The target is gentisate 1,2-dioxygenase from Pseudomonadota.

Target sequence: MLHDLTRMGDADEWDGYKMRYVNPVTGGYPMPSMGAFLQLLPKGFSSRVARTTDSTIYHVVEGSGQVTIGNEIFTFSAKDIFVVPTWHGVSFQTTQDTVLFSFSDRPVQEALGLFREARY

Starting minibinder sequence: HRRPHHAVAEYDGDRIPIDLEVDDRTVDVTVRFRGKTFRDRIKLRPSSSSEMLLIPFRLDGILFFLPISVSPDNDVRIVLIAENGEELPVTFLN

Folding the sequences together gives this model.
């Protein structure tokens, strides 16, 4: 499935191939309070650093590598769960093709005008 | 400025027409399969970069996933995926 997403364009330098789940009834986020995302990071991908004001929970569906959160580096593999808190820098360095599922309070942040993003 | 896209996929011998209309802020999607119709209007985020969306929907009891990539120039790329994981190549007609 996701390995063919390179037909969708080049990988984004921060997110790889990151898809926002759409509620098919409303056309918006799955829930008013929660956004969900599916993200492919190719083997050997080294992302740039980003920060966002939402808090995000990541589930590693498959793959392996390292995630840097703030000043700490964590090794991850399939079935791991980790949290990126509000406004922490995050970057990924994968050792295998990696699929991440994530969800966050981004819809709340956006609805209140509080969402901010920095890309370095 | 709206741009129409007309495409077709095939599943189990049946055609799946896919119609997309894209402007700077919305994507209108219509998918037809076995006499059933899925429609959705999706608001794009304000952004100078490409946005990638994943739309799950059910037609005739079958769950489909439609990844859509929209570039800042309103170029569109899609793949249609059936719930068994089969990627259904999409042919644009225009």
């Amino acid at each position: 499935m996701l390995h063919d997403l390179t037909r969708m364009g080049d990988a984004d330098e921060w997110d790889g191939y990151k898809m926002r789940y759409v509620n098919p009834v409303t056309g918006g986020y799955p829930m008013p309070s929660m956004g969900a995302f599916l993200q492919l990071l190719p083997k050997g991908f080294s992302s740039r650093v980003a920060r966002t004001t939402d808090s995000t929970i990541y589930h590693v569906v498959e793959g392996s590598g390292q995630v840097t959160i703030g000043n700490e580096i964590f090794t991850f593999s399939a079935k791991d769960i980790f949290v990126v808190p509000t406004w922490h820098g995050v970057s990924f360095q994968t050792t295998q093709d990696t699929v991440l599922f994530s969800f966050s309070d981004r819809p709340v942040q956006e609805a209140l005008g509080l969402f901010r993003e920095a890309r370095y | 400025h709206r741009r129409p896209h007309h495409a077709v996929a095939e599943y189990d011998g049946d055609r799946i027409p896919i119609d997309l209309e894209v402007d700077d802020r919305t994507v209108d999607v219509t998918v037809r399969f076995r006499g059933k119709t899925f429609r959705d209007r999706i608001k794009l985020r304000p952004s100078s970069s490409s946005e990638m969306l994943l739309i799950p929907f059910r037609l005739d009891g079958i769950l489909f996933f439609l990844p859509i990539s929209v570039s800042p120039d309103n170029d569109v790329r899609i793949v249609l995926i059936a719930e068994n994981g089969e990627e259904l190549p999409v042919t644009f007609l225009n």

However plausible they seem, the structures and binding effects described here are computed predictions, not measurements.

## Round 1: Glu51

With glycine in place of Glu51, the binder is predicted to fall far short of the starting design, which is retained. The glutamate, on binder strand 5, forms a salt bridge with target Arg20, whereas the variant cannot be placed reliably on the target. The starting interface may depend on that charge pair, or on a strand stiffer than glycine allows.

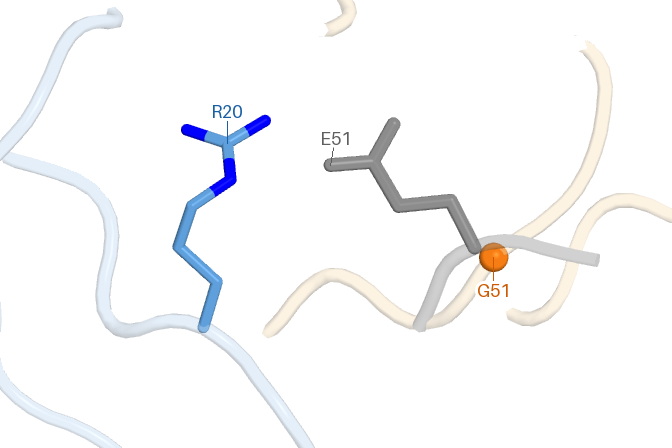
Glycine in place of Glu51, overlaid on the earlier pose, with the old side chain gray, the new residue orange and target Arg20 blue. Only one of the repeated predictions is pictured each time, with dashes for its possible hydrogen bonds; the text counts only contacts that most of the models share.

## Round 2: Arg45 and Glu51

Tryptophan in place of Arg45 and tyrosine in place of Glu51 come next: predicted binding worsens sharply, and both are discarded. The pair removes a likely repulsion between the binder's loop arginine and target Arg106, but again sacrifices the bridge to target Arg20. No dependable pose emerges, so neither the new contacts nor the share of blame is known.

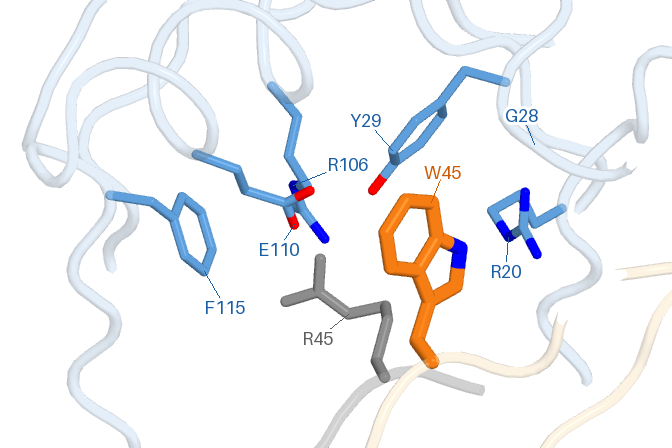
Tryptophan in place of Arg45, with target residues including Arg20, Tyr29 and Arg106.

## Round 3: Ser69

In the variant with leucine in place of Ser69, the modelled association is stronger, making this the best design so far. Both residues touch target Met8 from strand 6, but the larger, nonpolar leucine probably suits methionine better. Nearby, binder Arg77 gains a hydrogen bond to the Met8 backbone, while binder Met52 loses touch with that residue.

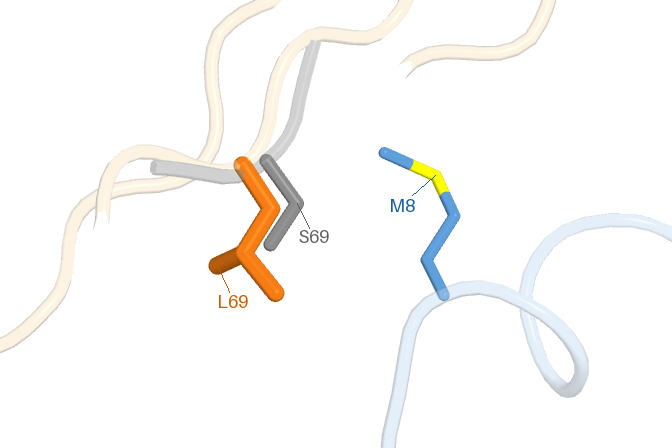
Leucine in place of Ser69, beside target Met8.

## Round 4: Met52 and Pro56

The binder receives glutamine in place of Met52 and tyrosine in place of Pro56. What follows is severe predicted impairment, and neither is kept. On strand 5, Met52 rests against target Met19 and pairs its backbone with target Arg20, while Pro56 only grazes target Val22 and Pro24. The variant has no trustworthy pose. Added polarity beside Met19 or a bulky ring replacing proline could each be responsible.

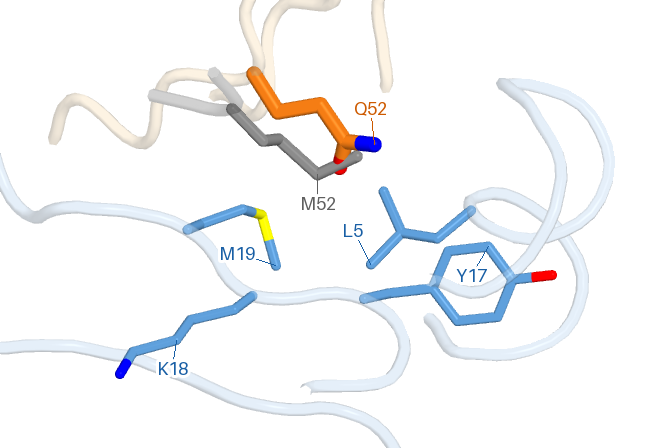
Glutamine in place of Met52, with target Leu5, Tyr17, Lys18 and Met19.

## Round 5: Leu69

With alanine in place of Leu69, the binder is expected to underperform the best design so far, so leucine stays. Alanine still reaches target Met8, and binder Met52 regains its contact there. However, binder Arg77 loses its hydrogen bond to Met8, and binder Ile81 parts from target Met1. This near reversal of round 3 suggests that a longer side chain helps seat the surrounding residues.

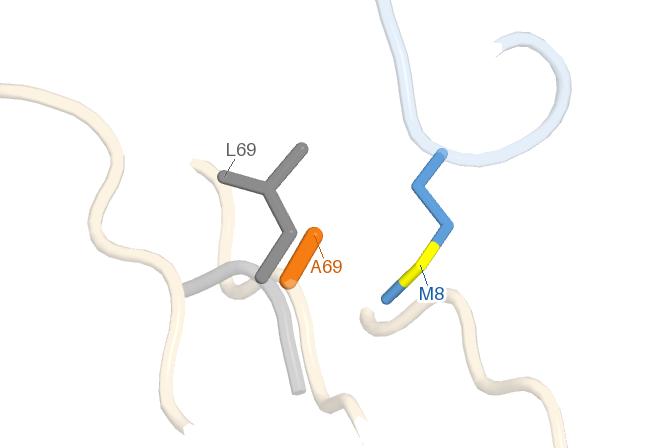
Alanine in place of Leu69, beside target Met8.

## Round 6: Pro67 and Leu69

The replacements at issue are isoleucine in place of Pro67 and lysine in place of Leu69: computed binding improves greatly, and both are carried forward. Proline touches target Leu5, Met8 and Met19, and isoleucine retains the methionines. Lysine keeps the contact with target Met8 and adds a hydrogen bond to its backbone.

Lysine's hydrocarbon stem can lie along a methionine while its amino group reaches a carbonyl. Isoleucine, for its part, generally suits a strand better than proline does. Either effect, or both, could account for the gain.

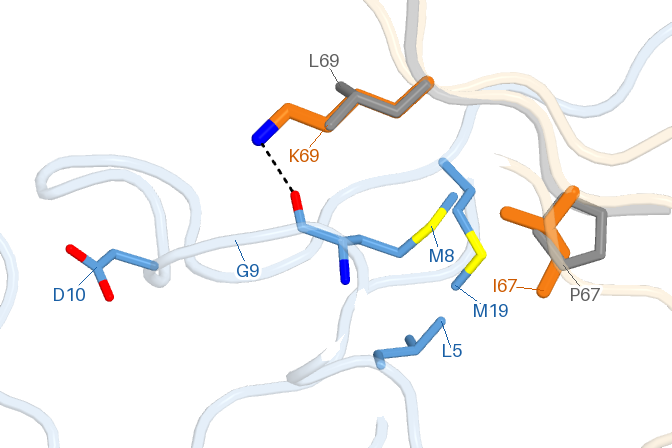
Isoleucine in place of Pro67 and lysine in place of Leu69, with target residues including Leu5, Met8 and Met19.

## Round 7: Leu53

In the variant with asparagine in place of Leu53, predicted binding is weaker than in the best design so far, and leucine remains. Asparagine preserves this strand 5 contact with target Val22 and adds a hydrogen bond to target Arg20. Binder Lys43 and Arg45 also gain contacts, but binder Asp40 loses its hydrogen bond to target Gly27, and binder Lys69 no longer lies against target Met8. The new bond may not repay those losses and the cost of stripping water from a short amide.

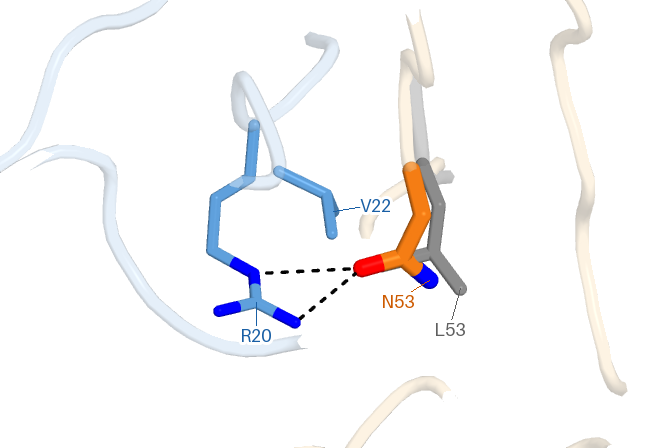
Asparagine in place of Leu53, with target Arg20 and Val22.

## Round 8: Lys43 and Ile81

The binder takes glutamate in place of Lys43 and methionine in place of Ile81. No net effect on binding is predicted, and neither is adopted. Position 43, on strand 4, bonds to target Arg20 through its backbone, which may explain why reversing the charge is tolerated. It also gains a backbone bond to target Gly27. On strand 7, methionine simply inherits isoleucine's contact with target Met1.

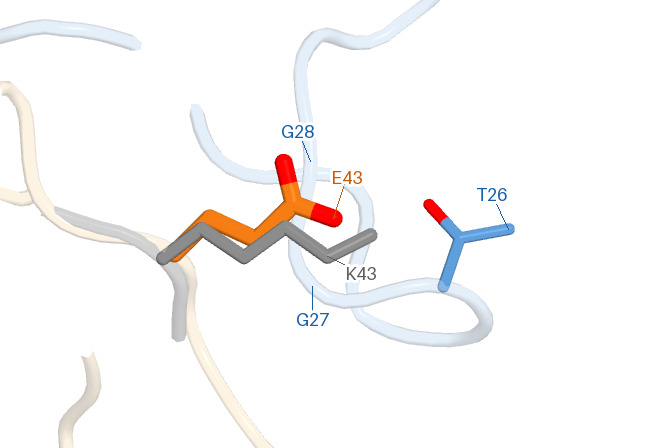
Glutamate in place of Lys43, with target Thr26, Gly27 and Gly28.

## Round 9: Arg45

With phenylalanine in place of Arg45, the binder is predicted to match the best design so far, which stands. The loop arginine has mixed surroundings, lying near the like charge of target Arg106 while pairing with target Glu110. Phenylalanine instead settles against target Arg20, Gly28 and Tyr29, but binder Glu51 loses its salt bridge. Gains and losses plausibly cancel.

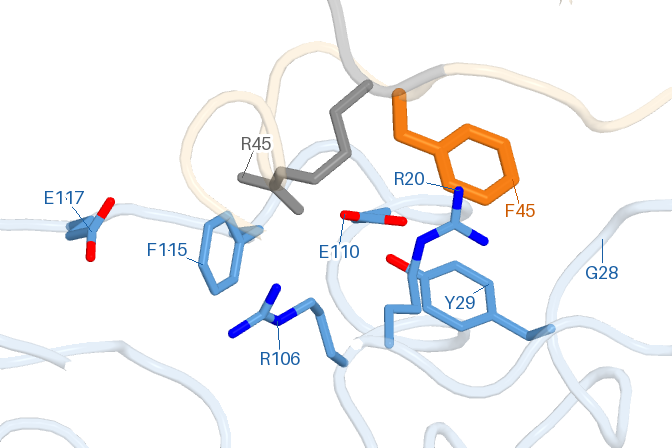
Phenylalanine in place of Arg45, with target residues including Arg20, Tyr29, Arg106 and Glu110.

## Round 10: Glu87

Here the replacement is tyrosine in place of Glu87: modelled binding holds, and glutamate is retained. From its loop, the glutamate lies near target Asp4, a like charge, and forms a salt bridge with target Arg7. Tyrosine leans on both helix residues without a charge, apparently giving up an attraction and a repulsion together.

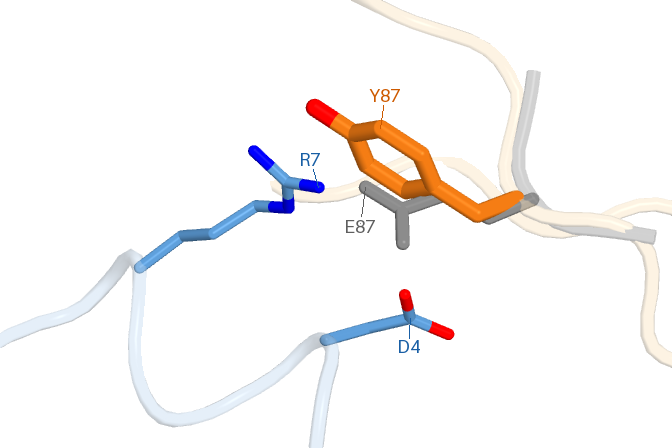
Tyrosine in place of Glu87, with target Asp4 and Arg7.

## Round 11: Asp40 and Val79

In the variant with leucine in place of both Asp40 and Val79, the computed association is stronger, and this becomes the best design so far. On strand 4, Leu40 gives up a hydrogen bond to the backbone of target Gly27 but spreads across the target loop, meeting Val25 and Gly27 as well as Pro24. On strand 7, Leu79 reaches target Asp4, Leu5 and Met8, where valine meets only Met8. Broader nonpolar coverage is a likely cause, although the two contributions cannot be separated.

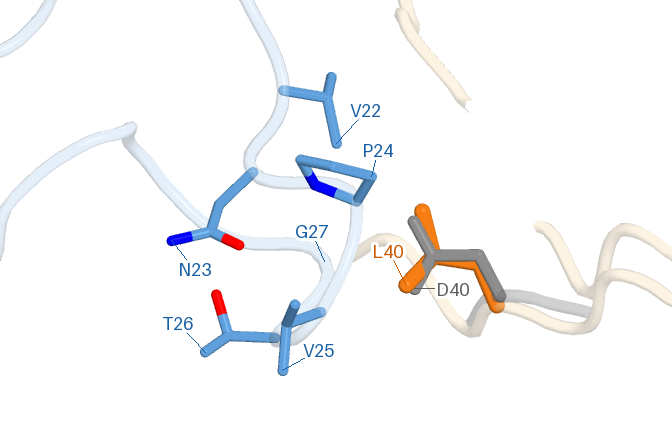
Leucine in place of Asp40, with target residues Val22 through Gly27.

## Round 12: Glu51

The binder again receives glycine in place of Glu51. This time no net change in binding is predicted, and glutamate stays. The salt bridge to target Arg20 disappears and glycine makes no lasting contact, while binder Arg45 and Met52 pick up target Tyr29 and Tyr17, respectively. The contrast with round 1 suggests that the replacements adopted since then let the interface withstand this loss.

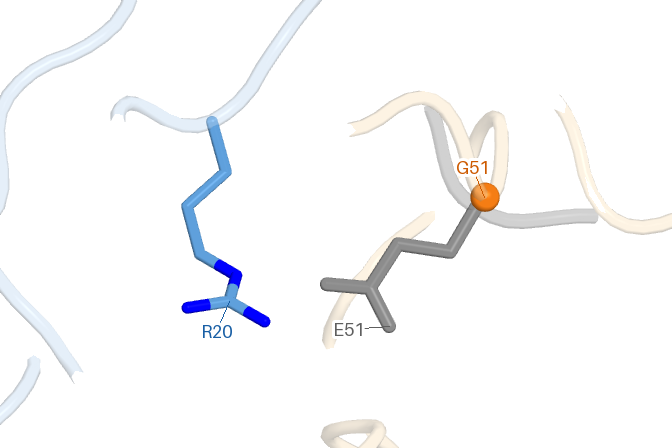
Glycine in place of Glu51, with target Arg20.

## Round 13: Arg41 and Ile67

With histidine in place of Arg41 and valine in place of Ile67, the binder is expected to equal the best design so far, and neither is taken up. Either residue at position 41 merely brushes target Thr26 and Gly27. Valine keeps target Met19 but loses Leu5 and Met8, hinting that a strand-favoring residue matters more here than full reach.

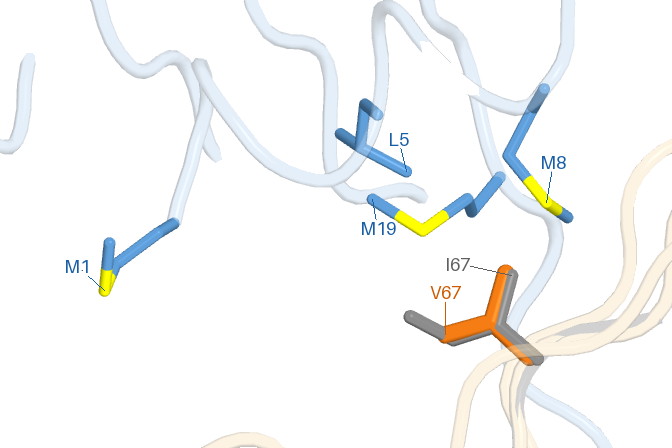
Valine in place of Ile67, with target Met1, Leu5, Met8 and Met19.

## Round 14: Lys43

This round concerns proline in place of Lys43: predicted binding is essentially unchanged, and lysine remains. The backbone hydrogen bond to target Arg20 survives, although binder Ile67 slips away from target Met8. Proline has no amide hydrogen to donate, so the bond presumably uses the carbonyl, which any residue can supply.

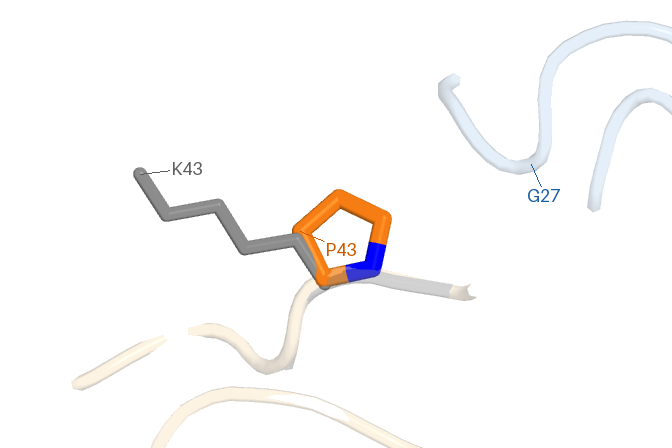
Proline in place of Lys43, beside target Gly27.

## Round 15: Met52

In the variant with tryptophan in place of Met52, modelled binding is about as strong as in the best design so far, which is kept. Tryptophan preserves the backbone pairing with target Arg20 and the contact with Met19, and extends to target Leu5, Met8 and Tyr17. Meanwhile binder Leu54, Ile67 and Leu79 lose target Met19, Met8 and Leu5, respectively. The large ring seems to take over surface that its neighbors already cover.

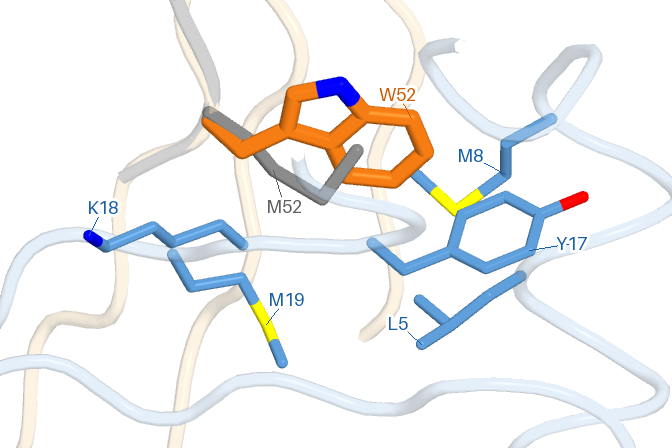
Tryptophan in place of Met52, with target residues including Leu5, Met8, Tyr17 and Met19.

## Round 16: Ile67 and Arg77

The binder is given valine in place of Ile67 and asparagine in place of Arg77. Computed binding shows no net effect, and the pair is set aside. Valine touches target Met8 and Met19 but misses Leu5. Asparagine, on strand 7, still touches Met8 but lacks arginine's hydrogen bond to its backbone, perhaps a tolerable loss because binder Lys69 bonds there too.

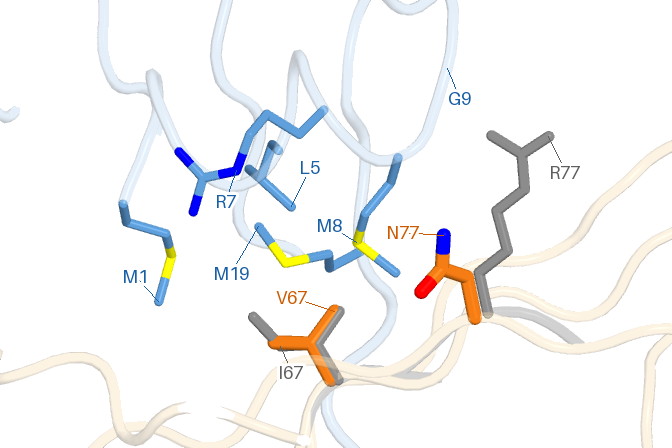
Valine in place of Ile67 and asparagine in place of Arg77, with target residues including Leu5, Met8 and Met19.

## Round 17: Leu40 and Leu54

With valine in place of Leu40 and tyrosine in place of Leu54, the binder is predicted to stay level with the best design so far, so both leucines remain. Valine only skims the target loop around Pro24. Tyrosine, on strand 5, reproduces leucine's contacts with target Met19, Tyr21 and Leu38 and its backbone bonds to target Arg20 and Val22. Either close contact at position 40 is dispensable or tyrosine compensates, and the contacts do not say which.

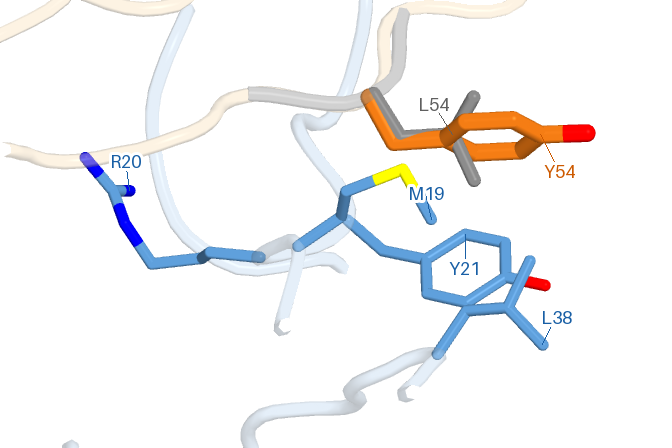
Tyrosine in place of Leu54, with target Met19, Arg20, Tyr21 and Leu38.

## Round 18: Leu53

The replacement examined is glutamate in place of Leu53: predicted binding holds, and leucine is retained. Glutamate stays against target Val22 and forms a salt bridge with target Arg20, while binder Glu51 loses its own. The bridge therefore seems merely to move. Glutamate's charge and longer stem may explain why it is tolerated where asparagine is not.

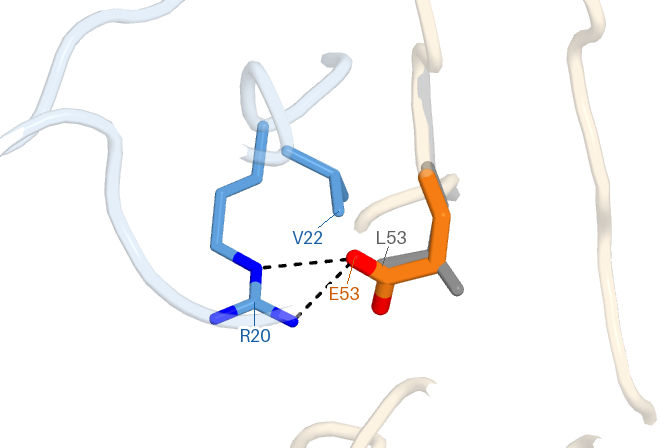
Glutamate in place of Leu53, with target Arg20 and Val22.

## The resulting design

The best design overall comes from round 11 and is predicted to bind far better than the starting design. It carries leucine in place of Asp40, isoleucine in place of Pro67, lysine in place of Ser69 and leucine in place of Val79, and its interface is modelled with confidence.

Final sequence: HRRPHHAVAEYDGDRIPIDLEVDDRTVDVTVRFRGKTFRLRIKLRPSSSSEMLLIPFRLDGILFFLIIKVSPDNDVRILLIAENGEELPVTFLN

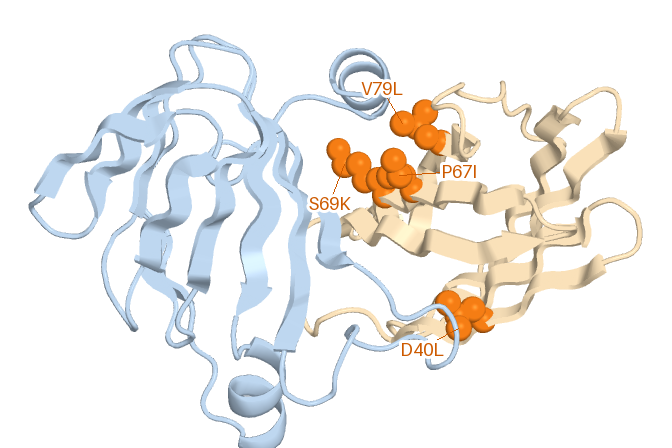
The whole final complex, with the target pale blue, the binder pale orange and side chains that differ from the start as orange spheres.

## What the target wants

The predictions favor a binder that pairs backbones with the target, joining binder positions 52 and 54 to target Arg20 and Val22. Nonpolar or aromatic side chains at these positions cover target Met19, while binder Phe38, Leu40, Ile42, Leu53 and Ile55 cover the target loop around Val22 and Pro24.

Every predicted gain includes a replacement facing target Met8. The favored combination is a branched nonpolar residue at binder position 67, a long side chain at 69 that can also bond to the target backbone, and leucine at 79 together with leucine at 40. Binder positions 43, 45 and 87 accept quite different side chains, and extra aromatic bulk at 45, 52 or 87 brings no predicted benefit.

The predictions argue against alanine at binder position 69, asparagine at 53, and glutamine at 52 combined with tyrosine at 56. They also favor keeping binder Glu51 opposite target Arg20, at least until the rest of the interface can bear its loss.